We begin with a 65-residue minibinder that lays its first and third helices against a largely helical surface of its target, a metal/formaldehyde-sensitive transcriptional repressor. Every structure and outcome here is a computed prediction, with no experimental check behind it.

The target sequence is: MSHLTHPEDKSALLSRIRRLKGQIEAIERAVEADRDCGGILHLVASVRGAVSGLTAELIESHLAHHIREVDDPEARRRGAEELSKALRIYLK

The starting binder is: SPDEELKQIIKMAMESMLKRLKLTPEIESEINKLISALDNDELTQEEILENFINIIKMIAGVESQ

Co-folded model of the target and the binder:
């Protein structure tokens, strides 16, 4: 059975996740400090962008490791179907 | 907006694919066409998704139906 993520991709994904955790903590602190709504919304918008980047990297990683790298043509077809199905559900 | 978020995610995924994957010139051409169509706001949300899925199928070596 193949792993879900290549080791280098896992490290990059975890780095993005850690950055997101820090951004969420910054929002928490801003709310606790009663900072203005506009400033907090700006921080939230930055988190939305970071989540989009994480999503894009997950899509690319799945394509690389479960489709492009797969030698068996039928396994590649199944991988493409699974990713396509997930995209239709997630991005709807 | 959901439309802008979908566009952003798919564009970033395709840019990452061009940078990190070894793709045929044909597939790279299709990716660049889709990026251009996204930048020019030429496609509906459904068209964006279907075009991206077609690129995924090309990479997998699957004939489109």

Helix 1 of the binder follows the target from R48 to L63 and also reaches L91, near the end of the target chain. A short binder loop passes the target's A64 and R68, and helix 3 lies mainly along the target's stretch from R76 to R88. Each candidate makes one mutation in the binder and is compared with the best design so far, which we call the baseline.

Our first candidate is L49K. In the starting design, this leucine in helix 3 rests against the target's L87 and R88. The candidate scores far below the baseline and is set aside. The lysine loses both partners and touches the target's L91 instead. It probably suffers from bringing a charge into a nonpolar contact, with a positive arginine close by.

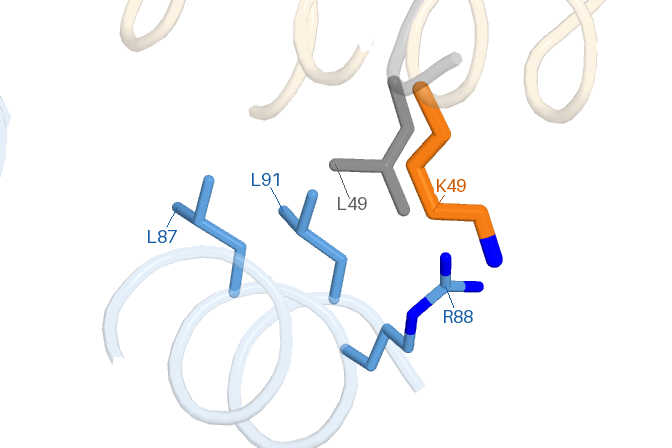
L49K beside target residues L87, R88 and L91, with the old side chain in gray, the new one in orange and the target's residues in blue. In every panel, a dashed line is a polar contact in that particular model; the description keeps to bonds found in a majority of the models.

Next comes L6K, in helix 1, where the leucine lies against the target's L91. The modelled interface improves, and L6K joins the baseline. The lysine keeps that contact, adds the target's K92 and forms a hydrogen bond to its backbone. Nearby, binder E5 gains a hydrogen bond to target S52, and binder I9 reaches target L91. A likely explanation is that lysine's carbon chain stands in for leucine while its polar tip helps hold the target's tail.

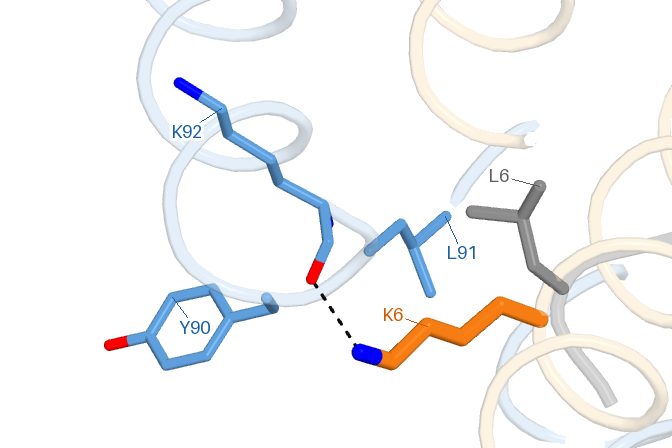
L6K with target residues Y90, L91 and K92.

A13I enlarges a helix 1 alanine that faces the target's A56 and I59. This mutation is predicted to be harmful, so alanine stays. The isoleucine keeps those partners and adds target E60, and binder I9 gains target A56. However, binder I10 loses target L91, and binder M12 loses target S52 and G53. The branched side chain may be wedging the helix away from a close fit.

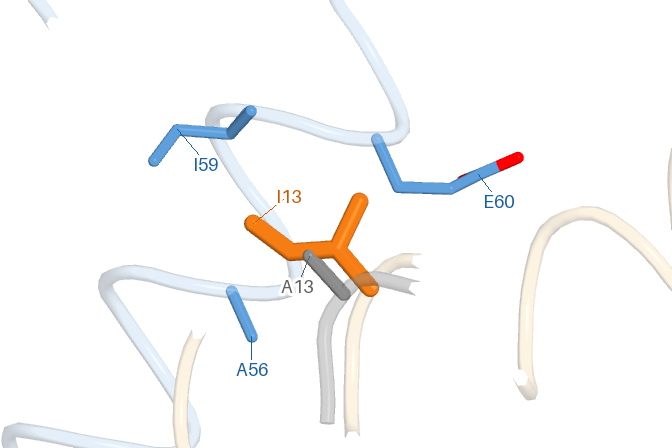
A13I with target residues A56, I59 and E60.

Further along helix 1, R20Y replaces an arginine that forms salt bridges with the target's D9, E57 and E60. The candidate scores about level with the baseline, and we keep the arginine. Tyrosine only grazes target E60, so those bridges seem to contribute little overall. That is plausible for surface charges, which water can also satisfy.

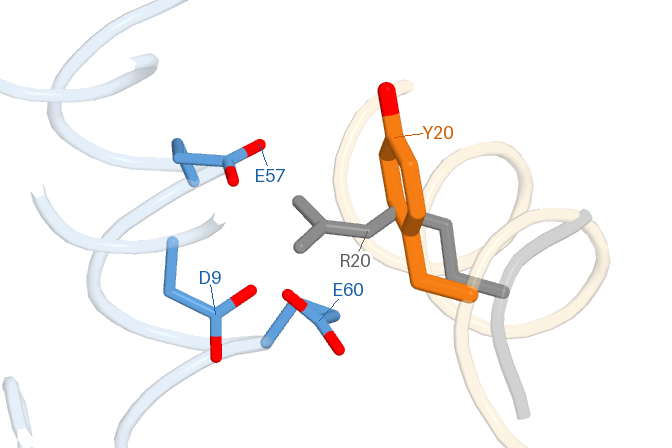
R20Y with target residues D9, E57 and E60.

E28K reverses a charge in helix 2, where the glutamate has no lasting contact with the target. It is predicted to be harmless, and the baseline stands. The lysine finds no steady partner either, which probably explains why the charge matters so little.

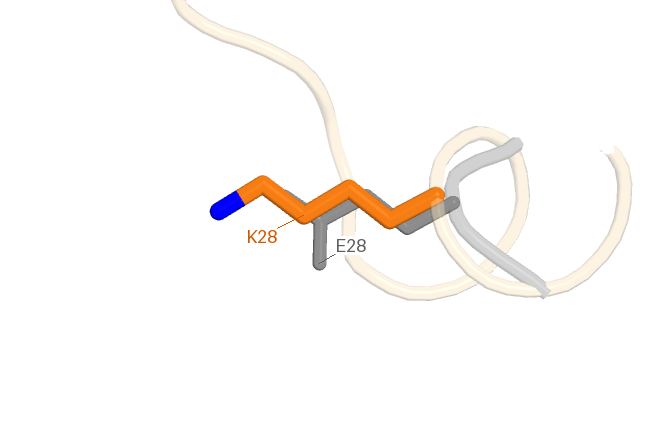
E28K, with no target residue near enough to be drawn.

Back in helix 1, S16K lengthens a serine that touches the target's E60. The mutation is predicted to be helpful, and we carry it forward alongside L6K. The lysine lies along the target's A56, E57 and E60 and makes a salt bridge with E57. It also comes near the positive R16 of the target, and binder R20 loses its bridge to target D9. The wider contact with this acidic patch apparently outweighs those costs.

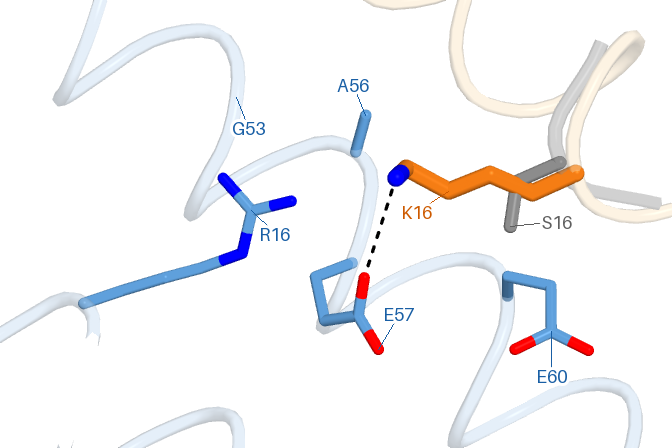
S16K with target residues R16, G53, A56, E57 and E60.

K22Y takes us into the loop after helix 1, where the lysine has a backbone hydrogen bond with the target's R68. The modelled interface is about as good as before, and the mutation is not kept. Tyrosine preserves the bond, as we might expect when the main chain supplies it. Elsewhere, binder E50 loses its salt bridge to target R88 without evident cost.

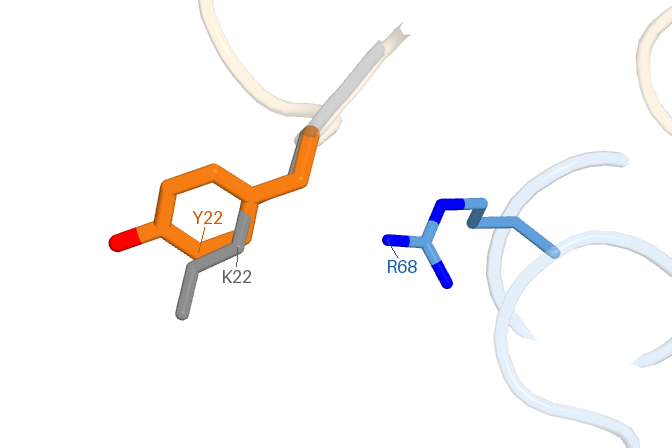
K22Y with target residue R68.

Now consider I9F. This helix 1 isoleucine sits among the target's S52, T55 and L91. The modelled interface deteriorates sharply, and isoleucine stays. The ring leaves S52 and spreads over the target's T55, A56, I59, Y90 and L91. Binder K6 and L21 gain contacts too, but binder A13 loses target A56 and I59, and binder K16 no longer lies against target E57. The ring seems to intrude on its neighbour's space, so a side chain can touch more of the target while spoiling the fit of its helix.

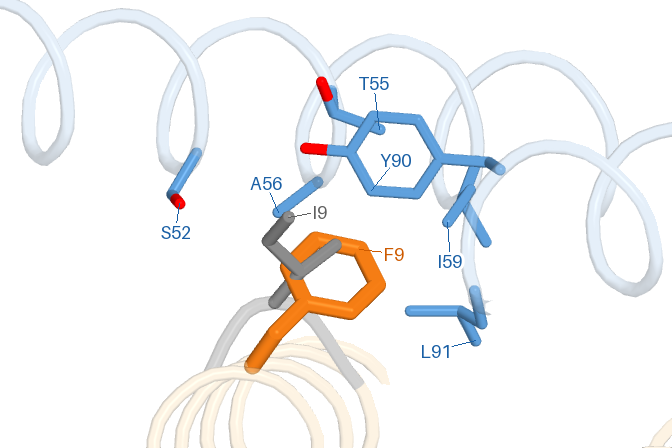
I9F with target residues S52, T55, A56, I59, Y90 and L91.

With L49E we return to helix 3, where the baseline leucine now meets the target's L87, R88, L91 and K92. The mutation is expected to hurt badly and is dropped. Glutamate only brushes target L91, and binder Q45 loses its hydrogen bond to that residue's backbone, although binder K6 gains one. Even with positive target residues nearby, no salt bridge forms. The site appears to need a nonpolar surface more than an opposite charge.

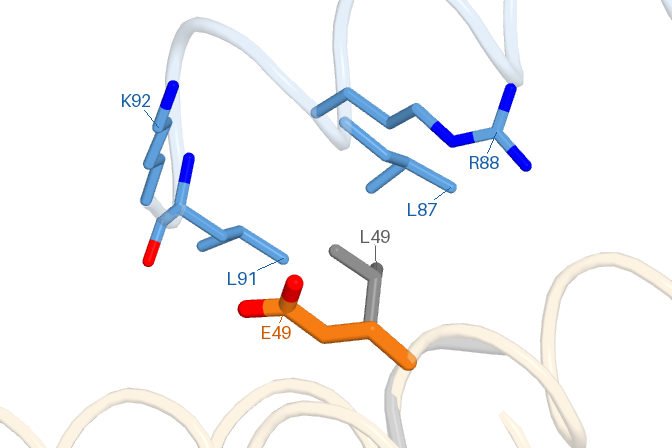
L49E with target residues L87, R88, L91 and K92.

M58L changes a helix 3 methionine that makes no consistent contact with the target. It is expected neither to help nor to hurt, so methionine remains. Leucine also stays clear of the target, and the binder presumably accommodates either nonpolar side chain.

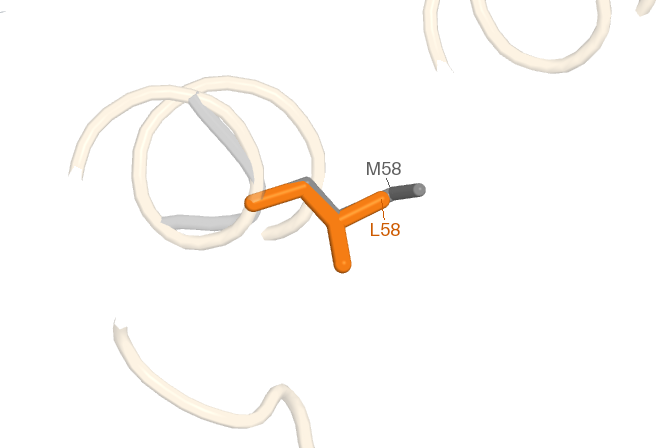
M58L, with no target residue near enough to be drawn.

L49I swaps the leucine lying against the target's L87, R88, L91 and K92 for its isomer. This is predicted to be harmless, though it does not displace the baseline. Isoleucine loses L87 and keeps the others. Around it, binder Q45 gains contact with target K92 as binder K6 stops resting against it, and binder I10 loses target L91. A nonpolar side chain of the same size seems sufficient despite its different branching.

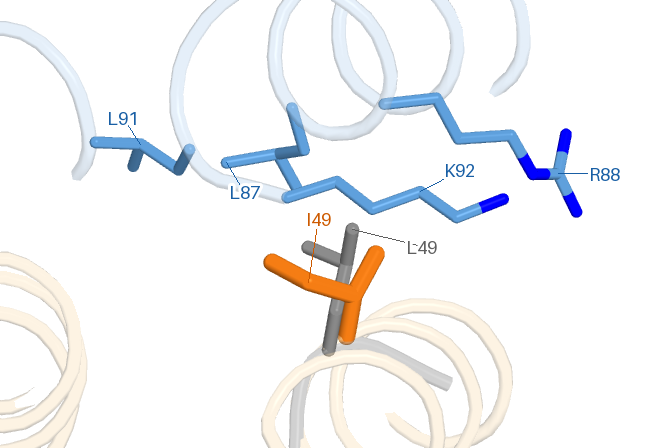
L49I with target residues L87, R88, L91 and K92.

In the loop after helix 3, V62E replaces a valine that leans on the target's R77. The candidate scores roughly the same as the baseline and is not adopted. The new residue trades that contact for a backbone hydrogen bond with target R76, while binder S64 gains hydrogen bonds to target D71 and the backbone of target R68 and E69. Such bonds near a chain end may do little more than replace bonds to water.

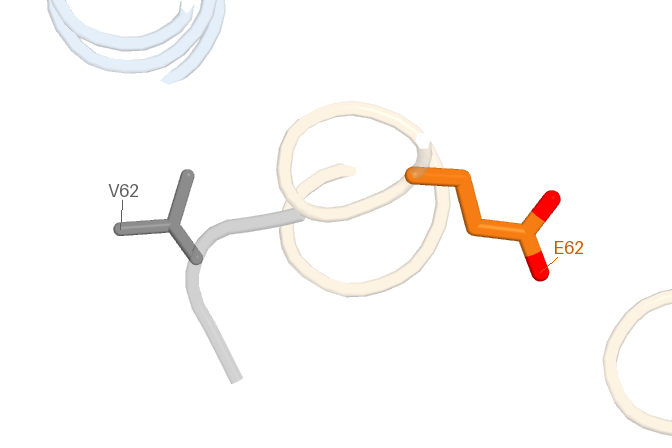
V62E, with the old binder laid onto the new pose and no target residue near enough to be drawn.

F52L concerns a helix 3 phenylalanine that spans the target's I59 and L87. It scores below the baseline, so the ring stays. Leucine reaches only L87. Binder K6 and L49 also stop resting against target K92, and binder I9 shifts from target L91 to Y90. Leucine is still nonpolar, but is probably too small to fill this space.

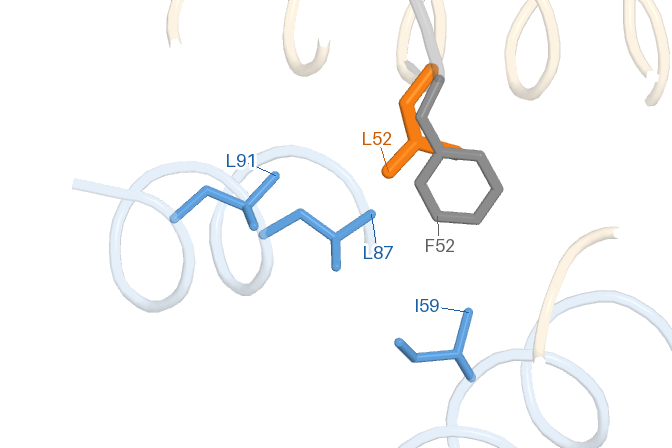
F52L with target residues I59, L87 and L91.

L49Q puts a neutral, polar side chain where leucine contacts the target's L87, R88, L91 and K92. The modelled interface deteriorates, and we keep leucine. Glutamine makes only glancing contact with target L87, L91 and K92, and the hydrogen bond to the backbone of target L91 again passes from binder Q45 to binder K6. The loss is smaller than with lysine or glutamate, consistent with an amide being easier to shield from water than a full charge.

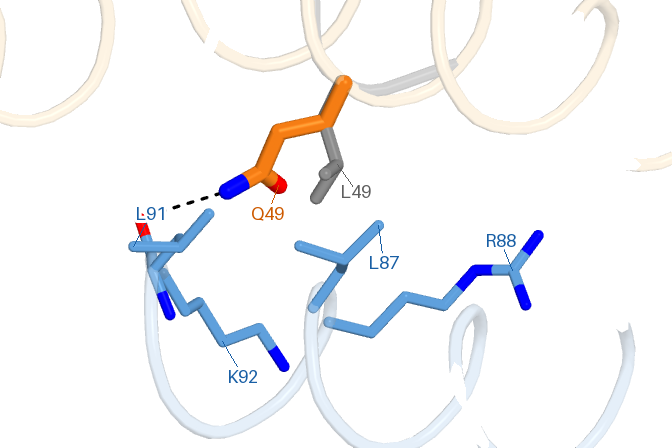
L49Q with target residues L87, R88, L91 and K92.

K22Q revisits the loop lysine and its backbone hydrogen bond with the target's R68. The mutation is predicted to be harmless, and the baseline is unchanged. The bond survives with glutamine as it did with tyrosine, suggesting that the path of the loop matters more than this side chain.

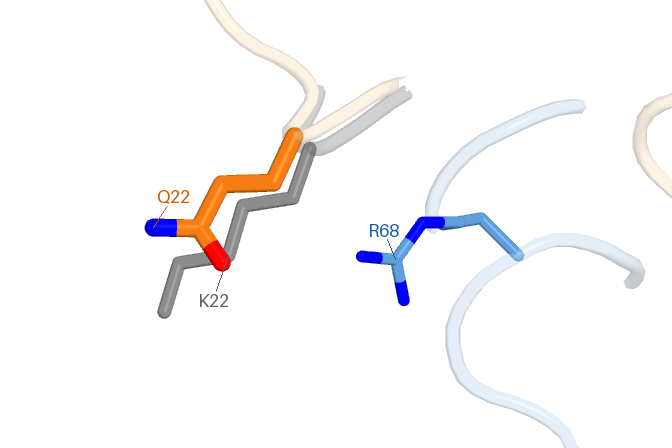
K22Q with target residue R68.

Near the start of helix 1, E5D shortens a glutamate that forms a salt bridge with the target's R48. The modelled interface holds about steady, and glutamate stays. Aspartate makes the same bridge, perhaps because the flexible arginine can make up the distance.

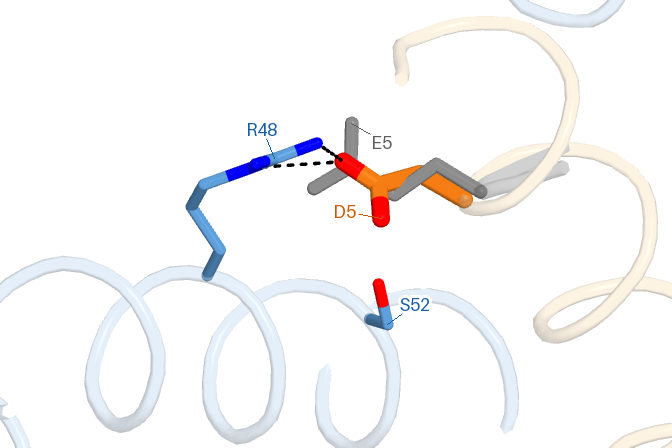
E5D with target residues R48 and S52.

E50D shortens a helix 3 glutamate paired with the target's R88. The candidate scores on a par with the baseline and is not carried forward. The salt bridge persists, and binder K57 no longer sits close to the like charge of R88. Either length of acid appears to fit.

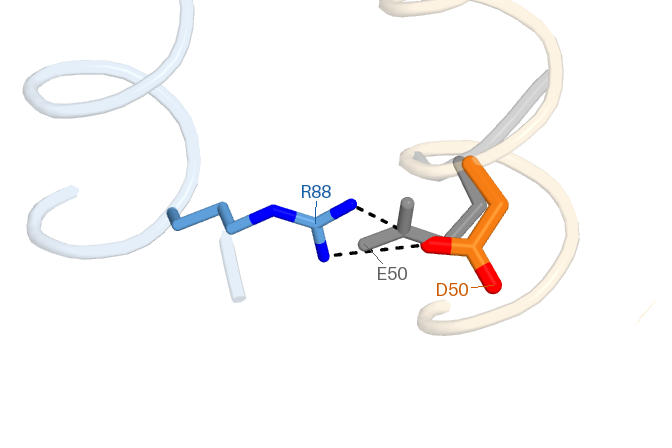
E50D with target residue R88.

E5Q removes the charge from the helix 1 glutamate that pairs with the target's R48. It is expected to make little difference, and the baseline stands. Glutamine gives up the salt bridge and forms a hydrogen bond with target S52. That bond may compensate, or the bridge may have been worth little to begin with.

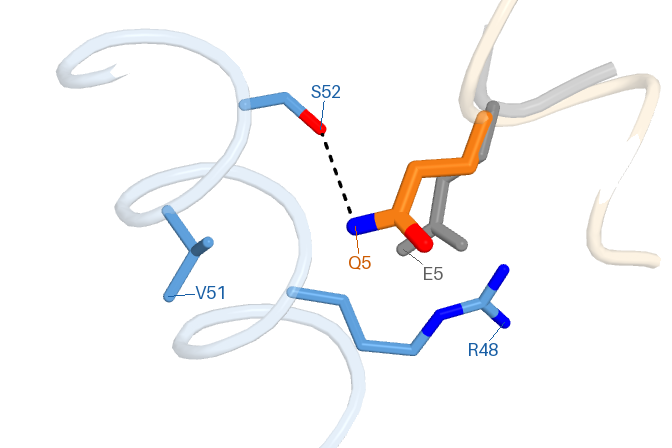
E5Q with target residues R48, V51 and S52.

E50H places histidine where the helix 3 glutamate bridges to the target's R88. The mutation is predicted to be harmless, and we retain glutamate. Histidine makes no lasting contact with the target, which suggests that this salt bridge is dispensable.

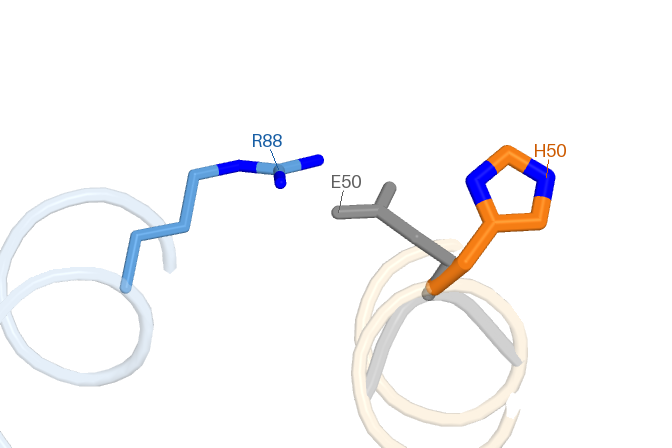
E50H with target residue R88.

The best design of the series therefore carries L6K and S16K. It scores far above the starting design, and its interface is predicted with confidence.

Its sequence is: SPDEEKKQIIKMAMEKMLKRLKLTPEIESEINKLISALDNDELTQEEILENFINIIKMIAGVESQ

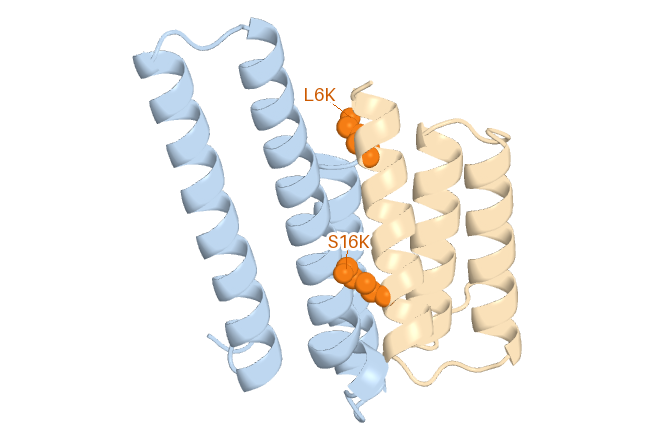
The whole final complex, with the target in pale blue, the binder in pale orange and the side chains that differ from the start as orange spheres.

So what does this target want from a binder? The predictions favor a closely fitted nonpolar core, built from binder positions 9, 13, 49 and 52 and facing the target's T55, A56, I59, L87 and L91. Size matters in both directions: isoleucine is preferred to phenylalanine at 9 and alanine to isoleucine at 13, while phenylalanine is preferred to leucine at 52. Position 49 accepts leucine or isoleucine. Binder M17, I53 and I56 also lie against the target, but their preferences are untested.

Around that core, the predictions favor lysine at binder position 6, where it reaches the backbone of the target's tail, and at position 16, where it lies across the target's acidic E57 and E60. Both combine side-chain packing with a polar interaction. The salt bridges from binder positions 5, 20 and 50 can each be given up singly at little predicted cost, and positions 22, 28, 58 and 62 tolerate the substitutions tried. The changes to avoid, on these predictions, are extra bulk at 9 or 13, a smaller side chain at 52, and a polar residue at 49, above all a charged one.